# Side-chain swaps in a minibinder against ribosome-binding factor A

Target, ribosome-binding factor A from Planctomycetota (possibly a single domain): MSINIPRGKTDAVIDRILEALRAYEVDHPDARIDLYRQNPVSVRIRIIDPDFAGRSKIDRSKEVWKYLNSLSDEIQSDLSALILLTTEETSKSIANLEFEDPIPSSL

Starting binder, 82 residues: SPPPTPEERVLIAIYLKELKAAAALLKFLLATRPMSEVHRKEGKNAVKRVEKYIKSGPYSPRTTLQLVADVKIIIGEILFGN

Predicted complex (target, then binder):
Amino acid sequence: MSINIPRGKTDAVIDRILEALRAYEVDHPDARIDLYRQNPVSVRIRIIDPDFAGRSKIDRSKEVWKYLNSLSDEIQSDLSALILLTTEETSKSIANLEFEDPIPSSL
Amino acid sequence: SPPPTPEERVLIAIYLKELKAAAALLKFLLATRPMSEVHRKEGKNAVKRVEKYIKSGPYSPRTTLQLVADVKIIIGEILFGN
Repeated sequence: MSINIPRGKTDAVIDRILEALRAYEVDHPDARIDLYRQNPVSVRIRIIDPDFAGRSKIDRSKEVWKYLNSLSDEIQSDLSALILLTTEETSKSIANLEFEDPIPSSL
Repeated sequence: SPPPTPEERVLIAIYLKELKAAAALLKFLLATRPMSEVHRKEGKNAVKRVEKYIKSGPYSPRTTLQLVADVKIIIGEILFGN
């Protein structure tokens, strides 16, 4: 089980998303999850999960949204990116490279 | 955050105009075009995020431009089925 906040400050929205993602980790124990606040209205999530192998982006998103749908609409609206990859895909994904080394946001 | 400079205020005004136009197109697509439930969720969330930002700020050129980019990405996903 591994959920990390690689940058930015925590806040109430991050805490609620963390709680939902802990439920995901119970069902997907090999997942590595990172999330951070990009700006006052945007939170970004990356899940690296071997359980995604062979699944389309839409199917991966459906699985993750099962856990995020319980959050209030206000909290859900802060989610601006959901990057869903296998370990093998991380070196080939432009979205992942940007996630790992983003252009700094003004906060 | 410090308040925006006069130069930043000009950029914010330009980018807010772009943001409102992009959000209006996204709202139109959500109302008229079939799409996956995932894309519909993402689109509705982006509209709400934009409305929240416009209502309350605080505004910065970078955050406003990030939102423009986010909305345009979602529009592309809806139109081209990513």

The site includes a helical surface of the target, with K57, S61, W65 and the stretch from D73 to D78, and neighbouring strands and loops carrying Q38 to S42, L79 and S80. The binder's second helix lies across the helical surface and reaches target V41, while its third helix meets target Q38, N39, V41 and K57.

All structures and outcomes here are computed predictions, not experimental results. Each mutant is made from, and compared with, the current lead, which at first is the starting binder.

## R49A, R62Q, E77K and N82H

Do these swaps confer improved recognition of the target? No, predicted recognition worsens greatly.

In the current lead, binder R49 rests against target V41, S42, S77, D78 and S80 and hydrogen-bonds to the backbone of S77 and L79. Binder R62 bonds to the backbone of target P104, and binder E77 forms a salt bridge with target K57. The swaps put all these contacts at risk, but the mutant cannot be placed reliably and no single swap can be blamed.

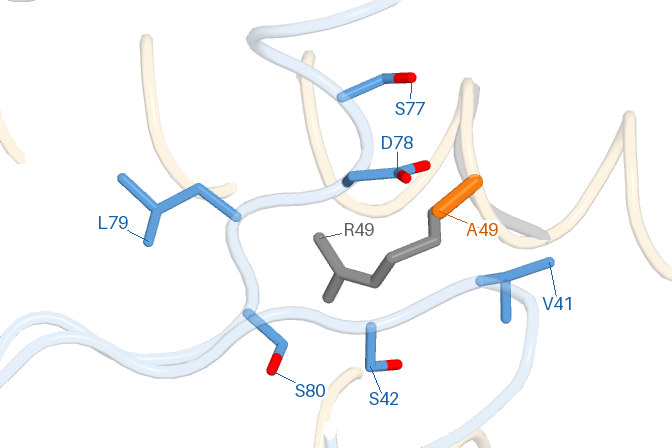
R49A overlaid on the current lead's pose near target V41, S77 and L79, with the old side chain gray, the new one orange and target residues blue. Dashes in these pictures mark polar contacts in a single prediction; only those that persist from model to model count as bonds in the text.

## K48Q, R49A, E77M and N82D

Does this set make the binder stickier to the target? No, it is predicted to be far less sticky.

No dependable binding arrangement emerges. Alanine cannot supply the side-chain hydrogen bonds of binder R49, and methionine has no charge to pair with target K57. Either could matter, as could altering binder K48, which lies against target S77.

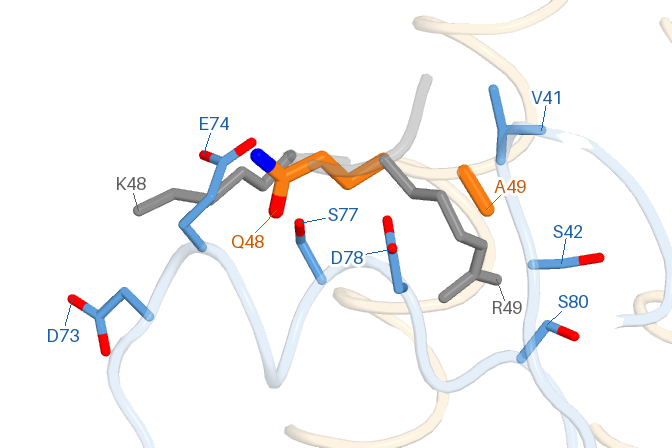
R49A and K48Q, with target V41, E74, S77, D78 and S80.

## V38D, R49L, Q66N and N82Y

Gain, loss or no change from this combination? A large predicted loss.

Leucine offers bulk at binder position 49 but no side-chain hydrogen bonds. V38D puts a charge where valine touches target S61 and K62, and Q66N shortens the side chain bonded to target N39. The mutant's placement is uncertain, so these remain possible causes only.

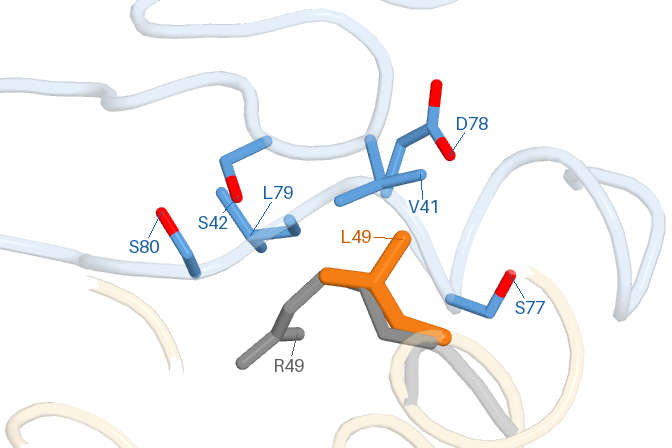
R49L overlaid on the current lead's pose, beside target V41, S77 and L79.

## K48G

What's the binding outcome of K48G? A predicted reduction.

Binder K48 leans on target S77, which glycine hardly reaches. The lost packing may explain the result, and glycine's flexibility may also loosen the binder's second helix.

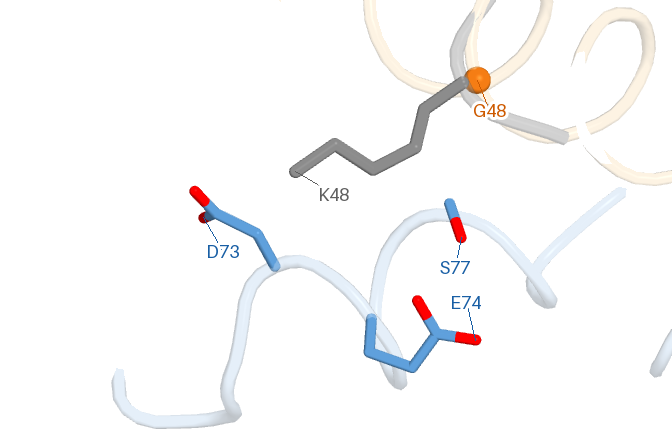
K48G, with target D73, E74 and S77.

## P58E

Does P58E confer improved recognition of the target? Yes, modelled recognition improves, and this mutant becomes the current lead.

Position 58 sits in a binder loop, where neither proline nor glutamate keeps contact with the target. The contacts do not explain the improvement.

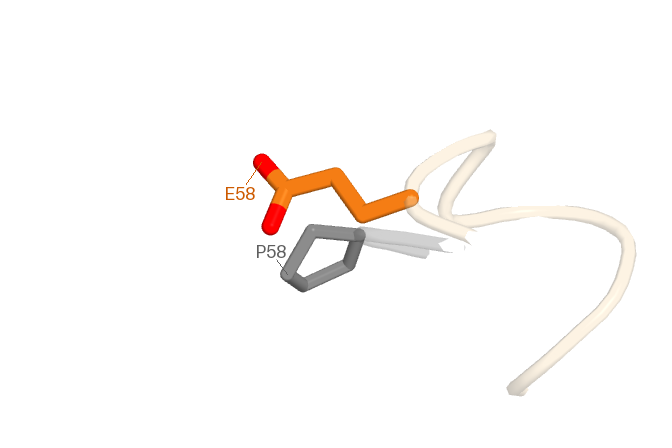
P58E, with no target residue near enough to draw.

## N82Q

Does N82Q make the binder stickier? No, it is expected to be about equally sticky, so the current lead stays.

The binder's last residue only grazes target K57 with either amide side chain. Elsewhere, binder Y15 and R62 gain contact with target L107 and P104 respectively, without evident benefit.

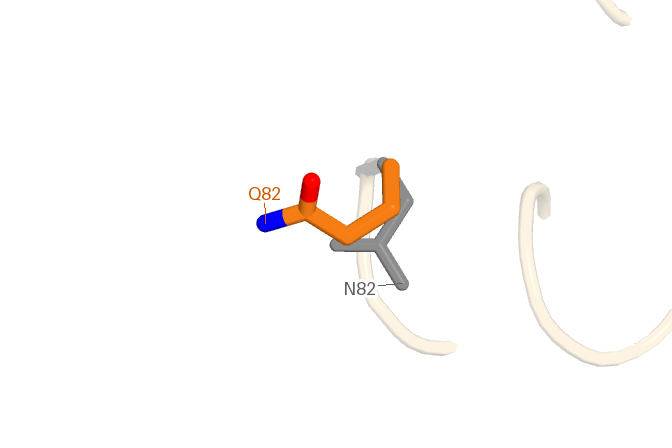
N82Q, with no target residue close enough to show.

## N45L and R62K

Gain, loss or no change from this pair? A computed gain, and both swaps enter the current lead.

On the binder's second helix, leucine gives up asparagine's hydrogen bond to the backbone of target Q76, but keeps touching Q76 and S77 and adds target W65. On the third helix, lysine loses arginine's contacts with target I103 and S105. Nonpolar packing against the tryptophan is a plausible benefit, though neither swap is tested alone.

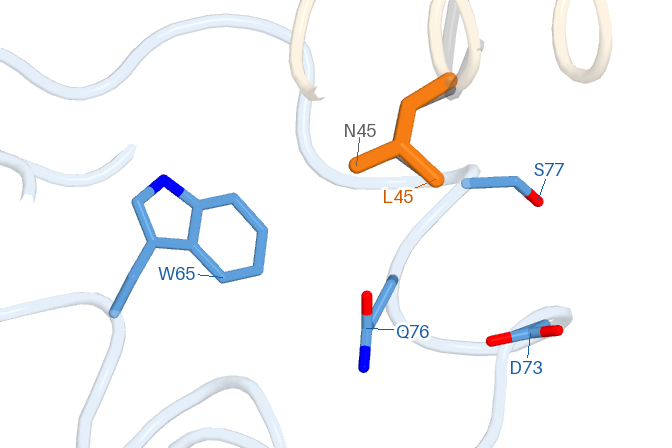
N45L, with target W65, D73, Q76 and S77.

## R49Y

What's the binding outcome of R49Y? A steep predicted reduction.

The mutant finds no convincing position on the target, and here the swap at binder position 49 is the only change. A rigid ring with one hydroxyl probably cannot reproduce arginine's bonds to the backbone of target S77 and L79.

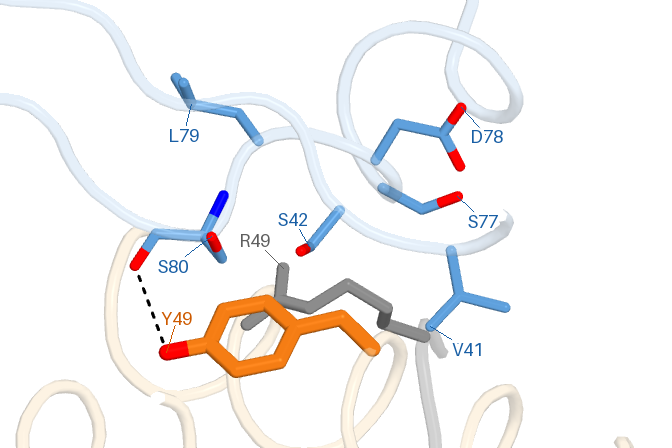
R49Y, with target V41, S77, D78, L79 and S80.

## R49S and L67N

Do R49S and L67N improve recognition of the target? No, predicted recognition is much worse.

Binder R49 and L67 both touch target V41 in the current lead. Serine is probably too short to reach the target backbone, and asparagine is a poorer partner for valine than leucine is. With no trustworthy structure for this double mutant, their shares are unknown.

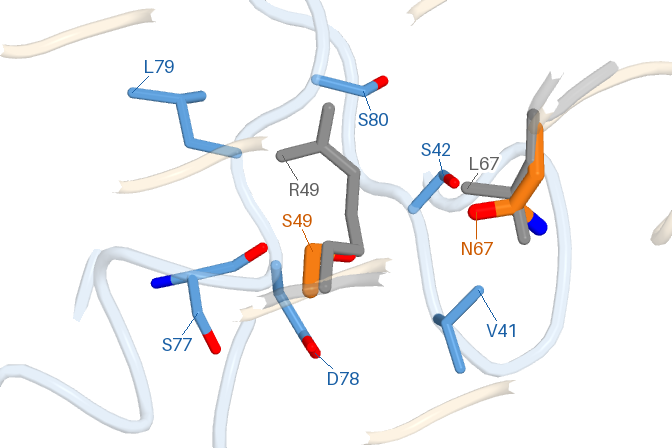
R49S and L67N overlaid on the current lead's pose, near target V41, S77 and S80.

## R49M

Does R49M make the binder stickier? No, far less sticky in the prediction.

Methionine is long and flexible and still touches target V41 and S80. It loses the packing against target S77 and D78, however, along with the backbone hydrogen bonds. This suggests that filling the space is not enough without arginine's charged, hydrogen-donating tip.

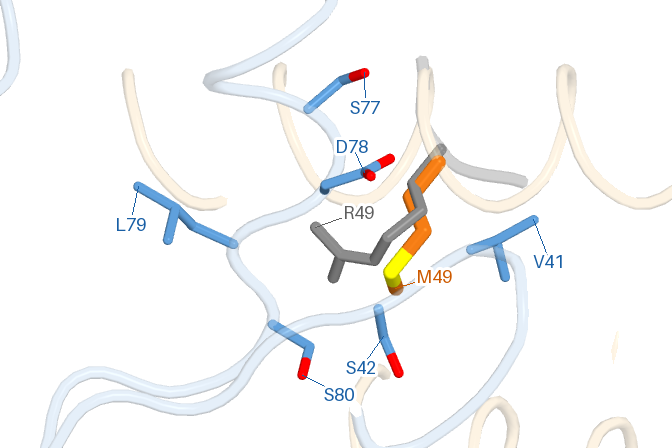
R49M, with target V41, S77, L79 and S80.

## L65M and E77K

Gain, loss or no change from these third-helix swaps? A heavy computed loss.

Binder L65 has no lasting target contact, whereas binder E77 pairs with target K57. Reversing that charge could cause repulsion, and methionine could disturb the binder's own packing. The mutant has no reliable placement to help decide between these explanations.

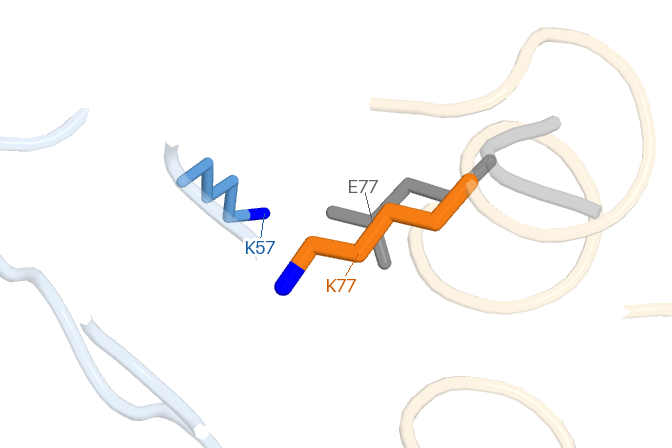
E77K overlaid on the current lead's pose, beside target K57.

## L45V

What's the binding outcome of L45V? No meaningful shift is predicted, and the current lead keeps leucine.

Valine still touches target Q76 and S77 but falls short of W65. Meanwhile, binder V38 gains contact with target K62, and binder R49 loses its bond to the backbone of target S77. Reaching the tryptophan from position 45 appears dispensable.

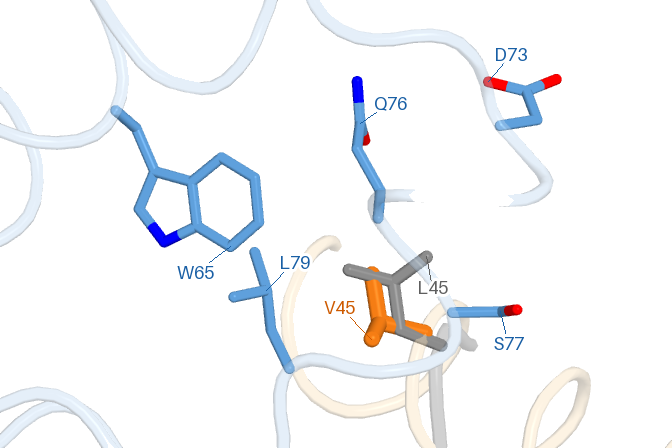
L45V, with target W65, Q76 and S77.

## T63I and D70T

Do T63I and D70T confer improved recognition? No, modelled recognition worsens sharply.

On the binder's third helix, isoleucine keeps target N39 and adds P40, V41 and L107, while T70 loses aspartate's faint contact with target Q38, S42 and S80. Binder V38, R49 and Q66 each lose some packing, although binder K52 gains contact with target E74. The extra bulk may shift the binder's seating, or the aspartate may matter more than its contacts suggest.

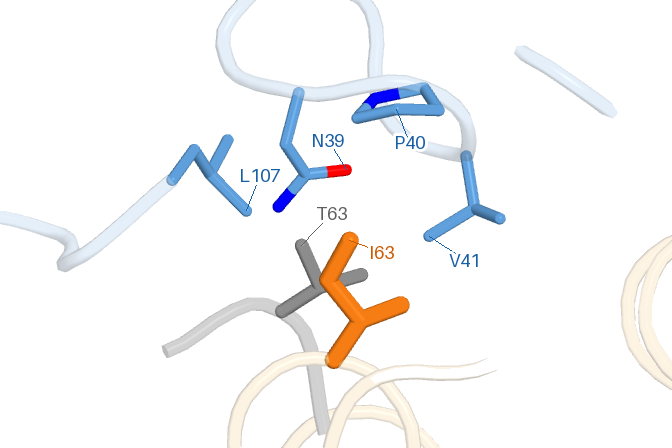
T63I, with target N39, P40, V41 and L107.

## K48I and E77K

Do K48I and E77K make the binder stickier? No, it is predicted to be less sticky.

Isoleucine preserves contact with target S77 but loses the salt bridge that binder K48 makes with target E74 in the current lead. E77K removes the bridge to target K57, and binder Q66 loses its bond to target N39. Lost charge pairing is a likely cause, though it cannot be assigned to one swap.

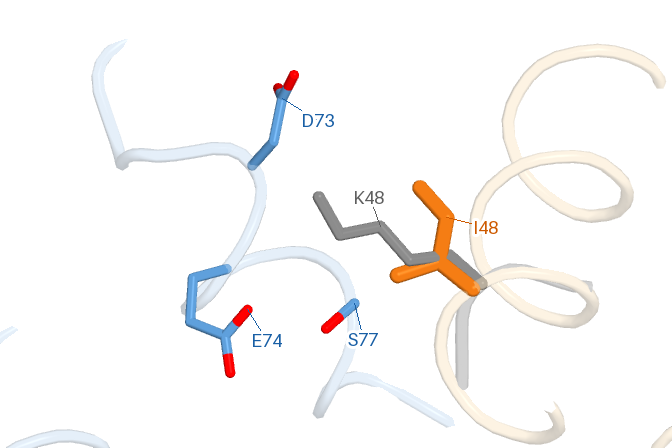
K48I, with target D73, E74 and S77.

## E7A, L45N, I74R and N82Q

Gain, loss or no change from this group? A predicted gain, and all four swaps pass into the current lead.

Binder R74 hydrogen-bonds to the backbone of target S80, where isoleucine has no steady contact, and binder N45 restores the bond to the backbone of target Q76. Binder A7 stays off the interface, and Q82 only brushes target K57 and I58. Binder S36 and H39 also settle against target I58, while R49 leaves target V41. The added backbone bonds are a plausible explanation, but no swap can take sole credit.

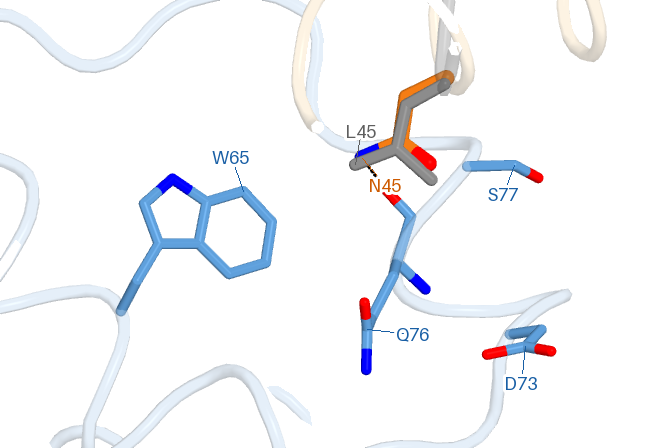
L45N, with target W65, D73, Q76 and S77.

## R49K

What's the binding outcome of R49K? A reduction in predicted binding.

Lysine keeps the positive charge and bonds to the backbone of target V41, S77 and D78, but not L79. Binder N45 also loses its bond to target Q76. The setback is milder than with tyrosine or methionine in an earlier lead, suggesting that charge helps but arginine's flat, forked tip fits better.

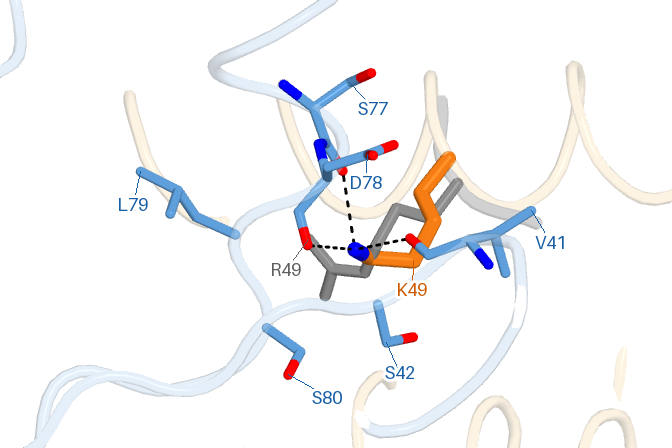
R49K, with target V41, S77, D78 and L79.

## S36D, E42L, K48Y and R74F

Do these swaps improve recognition of the target? No, computed recognition is far worse.

Binder D36 scarcely reaches target I58, L42 loses glutamate's hydrogen bond to target W65, and F74 loses arginine's bond to target S80. Binder Y48 adds a bond to target E74, but N45 loses its own to target Q76. The combined losses probably outweigh what tyrosine adds.

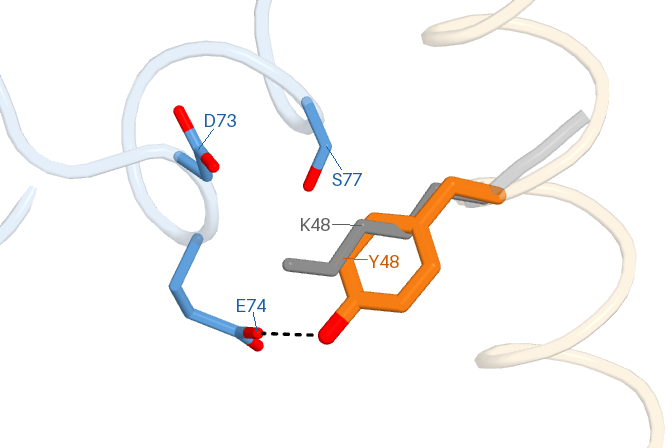
K48Y, with target D73, E74 and S77.

## The final design: E7A, P58E, R62K, I74R and N82Q

The best design overall is the mutant made with E7A, L45N, I74R and N82Q. It inherits P58E and R62K, and position 45 is back to asparagine. Its predicted binding is far better than the starting binder's, and its interface is modelled with confidence.

Final sequence: SPPPTPAERVLIAIYLKELKAAAALLKFLLATRPMSEVHRKEGKNAVKRVEKYIKSGEYSPKTTLQLVADVKIRIGEILFGQ

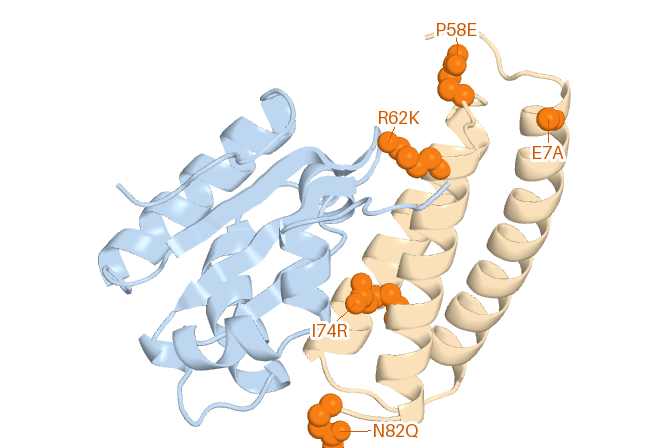
The final complex, with the target pale blue, the binder pale orange and side chains that differ from the start as orange spheres.

## What this target wants from a binder

Above all, the predictions favor arginine at binder position 49, bonding to the backbone of target S77 and L79. Every mutant that replaces it fares worse, even with lysine. Binder N45 and R74 also bond to target backbone, at Q76 and S80, although their separate contributions are unknown and position 45 accommodates leucine or valine too.

Around this centre, the favored design places binder S36 and H39 against target I58, V38 against target S61 and K62, and K41 and E42 against target W65. Binder K52 pairs with target D78, binder Y53 and L67 give target V41 nonpolar company, and the polar T63 and Q66 meet target N39. Several of these positions are never varied, so their support is structural only. Away from the interface, glutamate is preferred to proline at binder position 58.

The predictions argue against glycine at binder position 48 and, from combined swaps only, against lysine at 77, T63I with D70T, and trading the hydrogen-bonding side chains at 42 and 74 for nonpolar ones.